A threonine in an exposed loop lay at the centre of this site on human nucleoredoxin-like protein 2 (NXNL2), with all three heavy-chain CDRs of an antibody Fv gathered around it.

Target: MVDILGERHLVTCKGATVEAEAALQNKVVALYFAAARCAPSRDFTPLLCDFYTALVAEARRPAPFEVVFVSADGSSQEMLDFMRELHGAWLALPFHDPYRHELRKRYNVTAIPKLVIVKQNGEVITNKGRKQIRERGLACFQDWVEAADIFQNFSV

Starting Fv: VH: QVQLVQSGAEVKKPGSSVKVSCKASGDSFSSYAIHWVRQAPGQGLEWMGEIIPIFGTADYNQRFKGRVTITADESTSTAYMELSSLRSEDTAVYYCARDSEYYDYAFDIWGQGTLVTVSS VL: DIVMTQTPLSLSVTPGQPASISCRSSQSLDYSDGETYLHWYLQKPGQSPQLLIYEVSNRFSGVPDRFSGSGSGTDFTLKISRVEAEDVGVYYCMQSTEWPYTFGQGTKLEIK

Modelled complex:
Amino acid sequence: MVDILGERHLVTCKGATVEAEAALQNKVVALYFAAARCAPSRDFTPLLCDFYTALVAEARRPAPFEVVFVSADGSSQEMLDFMRELHGAWLALPFHDPYRHELRKRYNVTAIPKLVIVKQNGEVITNKGRKQIRERGLACFQDWVEAADIFQNFSV
Amino acid sequence: QVQLVQSGAEVKKPGSSVKVSCKASGDSFSSYAIHWVRQAPGQGLEWMGEIIPIFGTADYNQRFKGRVTITADESTSTAYMELSSLRSEDTAVYYCARDSEYYDYAFDIWGQGTLVTVSS
Amino acid sequence: DIVMTQTPLSLSVTPGQPASISCRSSQSLDYSDGETYLHWYLQKPGQSPQLLIYEVSNRFSGVPDRFSGSGSGTDFTLKISRVEAEDVGVYYCMQSTEWPYTFGQGTKLEIK
């Protein structure tokens, strides 16, 4: 992850800027391709929010998990409104960062919403994150963290 | 349910162009790719290219480079395939098809096909 | 381009008997994400192709359980446990691992 985002800035839904390396290091990262005007994106985003909240907020130690929203919205305002309305407290590439388009190409995203689970080096763990969350709920995260080879005690 | 309805059959002369339309029903047109596949009489299927409307980009089989243009209009939920410099070997049925995340880059919905006949 | 080769090209089957169609690719269809993007379509006489099996072995919605897919790497098989009259048509395998997407030549299934 650091290798493909490490020199970039990410943004929160409140507009704060964070360094990608500091925010994503030693975590399972989900790249979330979506847009506000896409009904399936609006349907899935709350489920992803519930999943993220359960992993990050509900344990004594938060799970090593982060979501990076890669917007296909038509304007910065649409992107921010979408994040404020339906997203969890995760991160996004800035709307004006052209790297949004490079990531779409790199991961061969042909339909949205798409949730691609990646290792720190950008290698794909699964491109079926949406399907796995719908079918298995929180149980799918254990498979992702094992595939990422991240040894971390995230509940005690 | 999404349905793909294509424009009607066309008869064209060599050297001309044809533009086939593919109209999607439903309200998710921008969120999936539309592919174009052709089938010459008595022959198999040949992928021509795709468009992903929300990204505004099209990708082509290099076999058709320079002759095929694929576009989409989100406001009308319609994709278009234009093939130029037509030859008799371009006589085929042209299909549009949907690729969505649900079926792992398979084509789950196909249009009815548009016969294009190229003859002098 | 990945070449997809189907065998047999034509198959004549007595109703109620099994059928098997082979599809071989010129290179592995295993993608870097651990998935295999090999799909099967049926084109019934006078109709558009329709999705039958996706990602090697998953039946599309409404496809009878007499249809099954298997395989890995470069070798894939579609089986019909008991052929029925409605199964007539041309069967195509397709890979969507890399551009251009490519189809096998088709296998025409007929009833004896």

That threonine, target Thr110, was flanked by Ala111 and Ile112, with basic residues around the rim of the site. Numbering is sequential along each chain; antibody residues are marked heavy or light, and all others are the target's. The structures and binding changes described here were computed, not measured.

## Mutant 1

Heavy Y32S and Y105E with light E35D and W99L seemed to leave predicted affinity where it was. In CDR-H3, heavy Tyr105 had rested on Thr110 and hydrogen-bonded to the Asn108 backbone. Glutamate gave up the packing but still bonded to Asn108 and paired with Lys114, perhaps an even trade. Light Asp35 preserved a salt bridge to Lys128. The starting design remained the baseline.

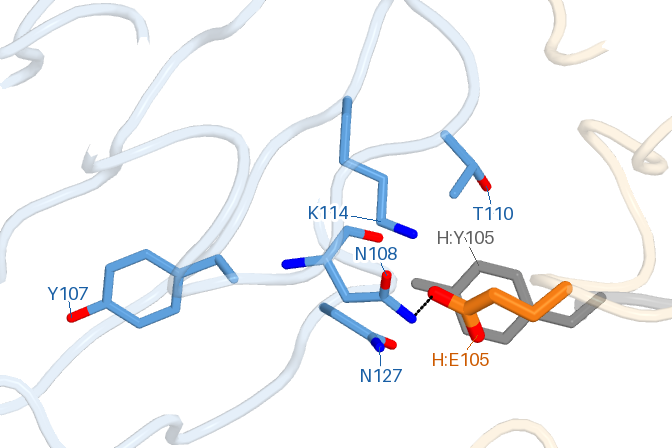
Heavy Y105E beside Asn108, Thr110 and Lys114, with the old side chain gray, the new one orange and target residues blue. Each close-up shows one of several predicted models, with close polar atoms joined by dashes; the discussion ignores those that don't recur across predictions.

## Mutant 2

Following heavy D27G and S28T with light D30L, the Fv was predicted to bind less tightly. Of the original residues, only heavy Ser28 had a steady contact, with Pro40. The mutant could not be placed reliably on the target, so contacts offered no explanation, and it was dropped.

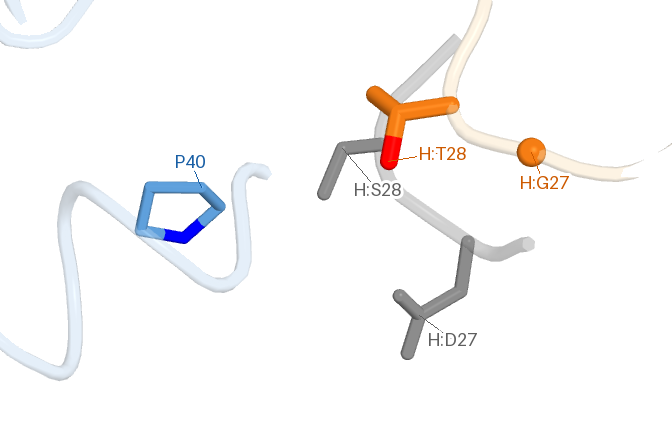
Heavy S28T and D27G, shown with Pro40.

## Mutant 3

Here is what heavy D27Y, S28T and Y105W with light D30L did: they raised predicted affinity greatly. Heavy Trp105 kept the bond to the Asn108 backbone and spread its larger ring over Asn108, Thr110 and Asn127. Heavy Thr28 reached Cys38 as well as Pro40, while heavy Tyr27 and light Leu30 made no lasting contact. The broader packing plausibly helped, though no mutation was isolated. This became the baseline.

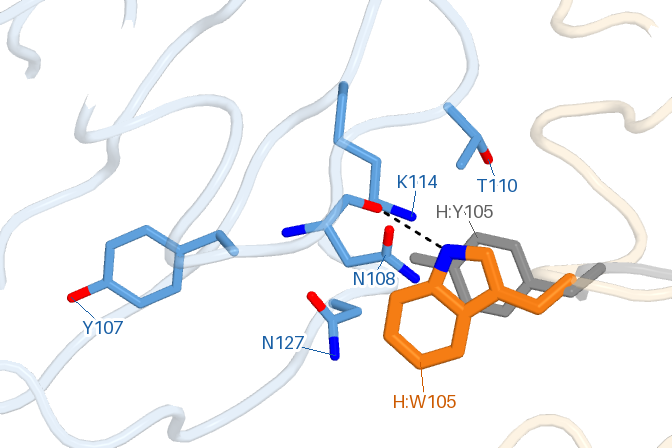
Heavy Y105W among Asn108, Thr110 and Asn127.

## Mutant 4

Heavy Y27G and E50V appeared to leave modelled affinity lower, and were not kept. Heavy Glu50 had grazed Asn108 and Thr110, which valine no longer did. Heavy position 27 had no steady partner either way, but heavy Tyr32 came off Ala111 and heavy Thr57 lost its hydrogen bond to Arg104, suggesting an indirect cost.

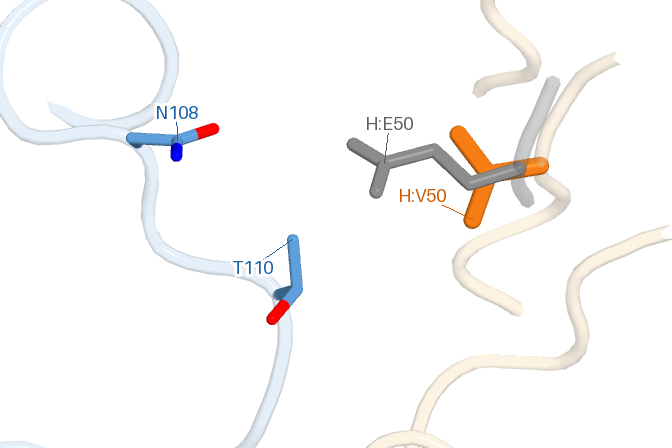
Heavy E50V, shown with Asn108 and Thr110.

## Mutant 5

With heavy D59Q and D99T and light D33F, weaker binding was predicted. Heavy Asp99 had hydrogen-bonded to Thr110, and light Asp33 to Asn127. Both bonds disappeared, and the packing of light Phe33 against Lys119, Val124 and Ile125 apparently did not compensate. Removing acids near a basic surface may also have hurt. The baseline stood.

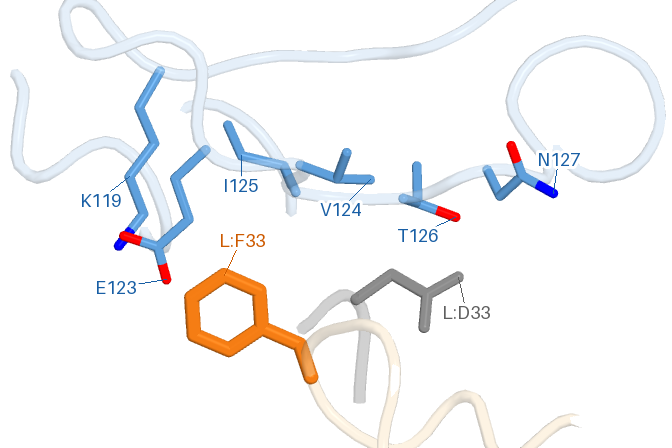
Light D33F near Lys119, Val124, Ile125 and Asn127.

## Mutant 6

The computed effect of heavy Y27G and D104E was to lower affinity, so neither was adopted. Heavy Asp104 had bridged both Lys114 and Lys128, whereas glutamate held only Lys114, suggesting that the shorter acid fitted better between them. Heavy Thr28 also left Pro40, so the cause stayed uncertain.

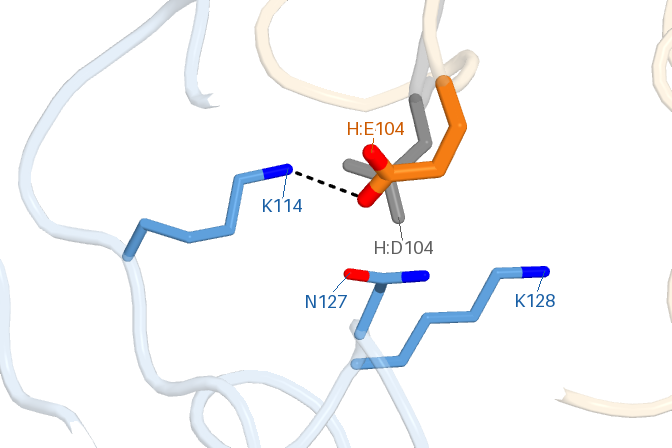
Heavy D104E with Lys114, Asn127 and Lys128.

## Mutant 7

Heavy Y27G, Y102E and Y103G seemed to leave predicted affinity higher, and gave a new baseline. Direct contacts did not explain this: heavy Tyr102 had hydrogen-bonded to Arg134, and none of the new residues engaged the target steadily. Shedding bulky CDR-H3 rings may have let the Fv settle differently, since heavy Ser31 now met Ile112 and heavy Phe55 met Phe33.

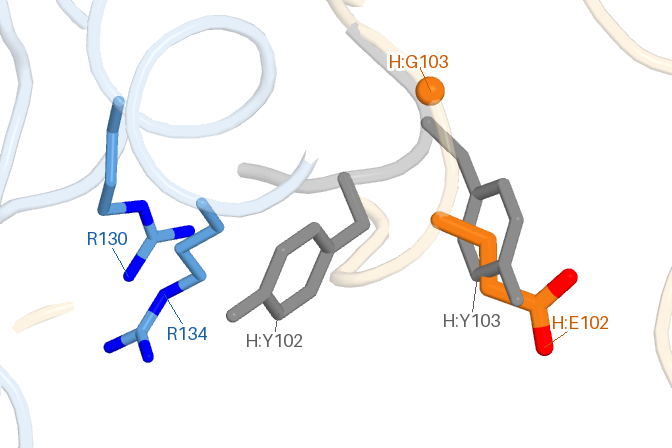
Heavy Y102E and Y103G, shown with Arg130 and Arg134.

## Mutant 8

After heavy G103S and light W99Y, the Fv was expected to bind less tightly. In CDR-L3, light Trp99 had lain against Lys105 and Asn108 and hydrogen-bonded to the latter. The smaller tyrosine kept only the Asn108 packing, and light Tyr101 also lost its bond to that residue. Heavy Ser103 found no stable partner, making the light mutation the likelier cause. Both were discarded.

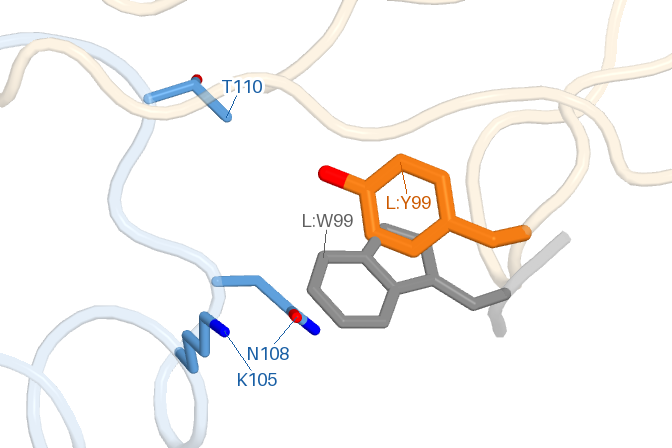
Light W99Y beside Lys105, Asn108 and Thr110.

## Mutant 9

What heavy T28D and T57E with light E98Q did was keep predicted affinity about level, leaving the baseline in place. Heavy Asp28 bonded to the Ala39 backbone, and heavy Glu57 bonded to His101 and replaced threonine's hydrogen bond to Arg104 with a salt bridge. Lost packing on Phe33 and Ile112 may have offset these polar gains.

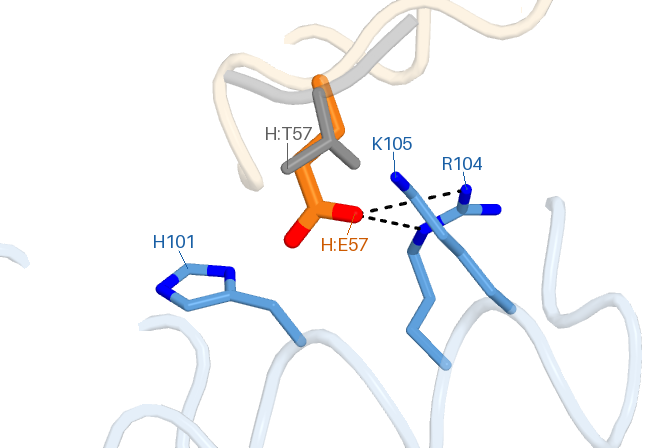
Heavy T57E with His101, Arg104 and Lys105.

## Mutant 10

Heavy E101G and G103S appeared to leave computed affinity slightly lower, and were set aside. Neither original residue had a steady contact in the baseline. Heavy Ser103 gained a bond to the Asn127 backbone and leaned on Lys128, but heavy Asp104 lost its salt bridge to that lysine and heavy Phe55 left Phe33, possibly tipping the balance.

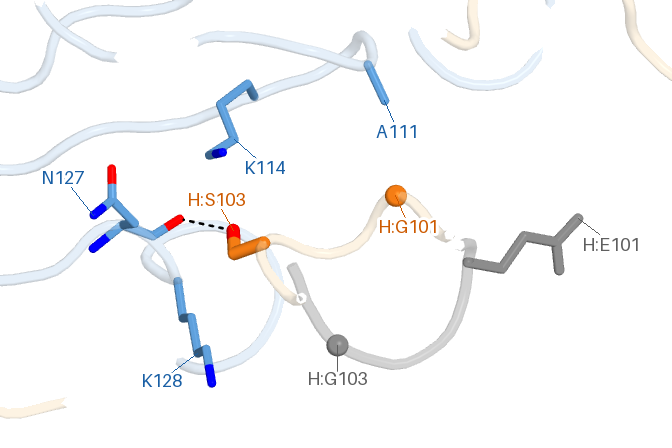
Heavy G103S and E101G near Ala111, Asn127 and Lys128, with the old binder laid onto the new pose.

## Mutant 11

Following heavy G27Y, I52L, I54V and F55W, the Fv was predicted to bind more tightly. In CDR-H2, heavy Trp55 retained phenylalanine's contacts with Phe33, Ala72 and Arg104, gave up Ile112, and added Ser71, Arg100 and His101. It also hydrogen-bonded to His101, which a phenyl ring cannot do. Heavy Val54 still covered Ile112 and bonded through its backbone to Arg37, while heavy Leu52 stayed on Thr110. The tryptophan looked the likeliest contributor, but all four entered the baseline together.

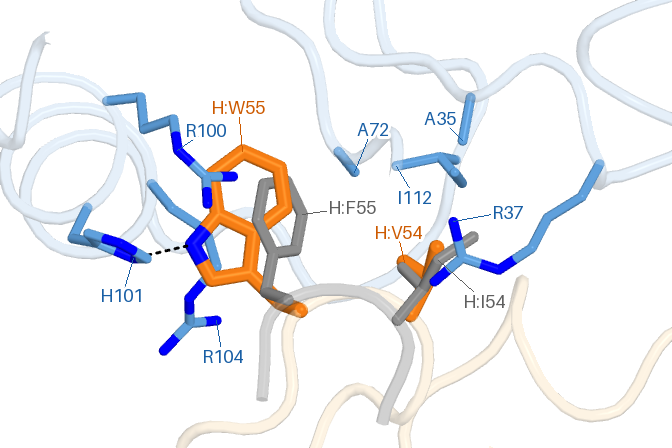
Heavy F55W and I54V among Arg37, Ala72, His101, Arg104 and Ile112.

## Mutant 12

In the model, heavy T28D and T57E with light E98H kept affinity essentially unchanged. Heavy Glu57 bonded to His101 where threonine had only brushed Arg104, but heavy Asp28 lost the Cys38 contact. Light position 98 had no steady partner before or after. The baseline was retained.

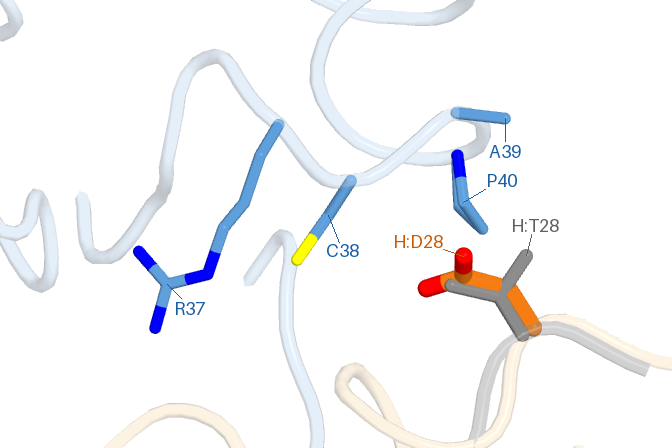
Heavy T28D beside Arg37, Cys38, Ala39 and Pro40.

## Mutant 13

Heavy T28D and T57E, this time with light E98Q, seemed to leave predicted affinity where it was. The His101 bond again appeared and the Cys38 packing again went. Exposed polar bonds compete with water, which may explain why this heavy-chain pair brought no net gain on either baseline. Nothing was carried forward.

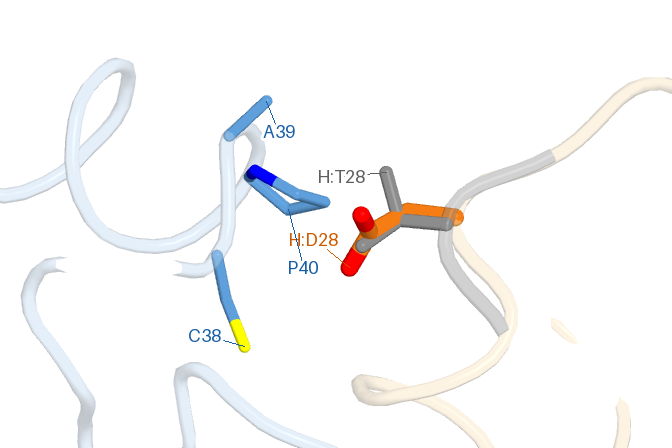
Heavy T28D with Cys38, Ala39 and Pro40.

## Mutant 14

After heavy D59S alone, the Fv was expected to bind about as tightly as the baseline, which stayed in place. Heavy Asp59 had formed salt bridges with Arg104 and Lys105, while serine only skimmed them. Those bridges apparently added little, although a regained bond from light Trp99 to Asn108 may have masked their loss.

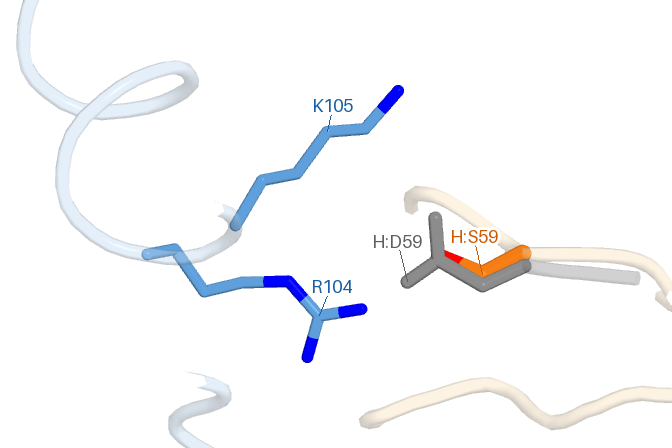
Heavy D59S with Arg104 and Lys105.

## The resulting design

Mutant 11 was the best overall, with predicted binding far better than the start. It carried heavy D27Y, S28T, I52L, I54V, F55W, Y102E, Y103G and Y105W, plus light D30L.

Final Fv: VH: QVQLVQSGAEVKKPGSSVKVSCKASGYTFSSYAIHWVRQAPGQGLEWMGEILPVWGTADYNQRFKGRVTITADESTSTAYMELSSLRSEDTAVYYCARDSEEGDWAFDIWGQGTLVTVSS VL: DIVMTQTPLSLSVTPGQPASISCRSSQSLLYSDGETYLHWYLQKPGQSPQLLIYEVSNRFSGVPDRFSGSGSGTDFTLKISRVEAEDVGVYYCMQSTEWPYTFGQGTKLEIK

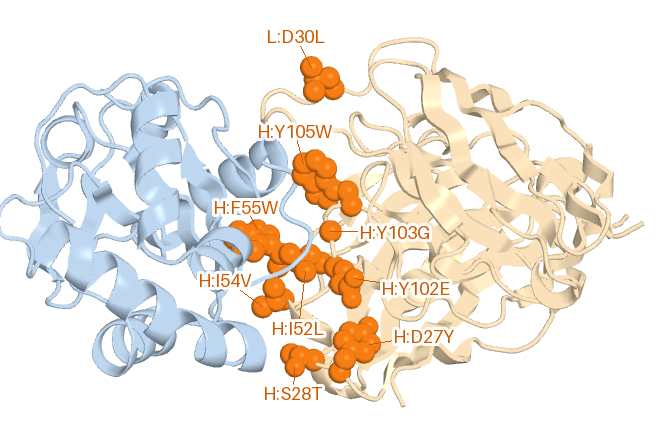
The whole final complex, with the target pale blue, the binder pale orange and side chains that differ from the start as orange spheres.

The predictions favored large aromatics that could also hydrogen-bond: tryptophan at heavy 105 over Asn108 and Thr110, at heavy 55 between Phe33 and His101, and at light 99 against Asn108. These surrounded a core in which heavy Ser31 and Ala33 paired backbone to backbone with Ile112 and Thr110, while compact heavy Thr28 and Val54 covered Cys38. Aspartate was favored at heavy 99 for Thr110, heavy 104 for Lys114 and Lys128, and light 33 for Asn127.

Mutants that replaced those aspartates, shrank light Trp99 or put valine at heavy 50 were predicted to bind more weakly, so such mutations looked best avoided, though none was tested alone. Adding acids at heavy 28 and 57, or removing one at heavy 59, made little difference. On this basic surface, the predictions favored close packing and well-placed short acids over extra negative charge.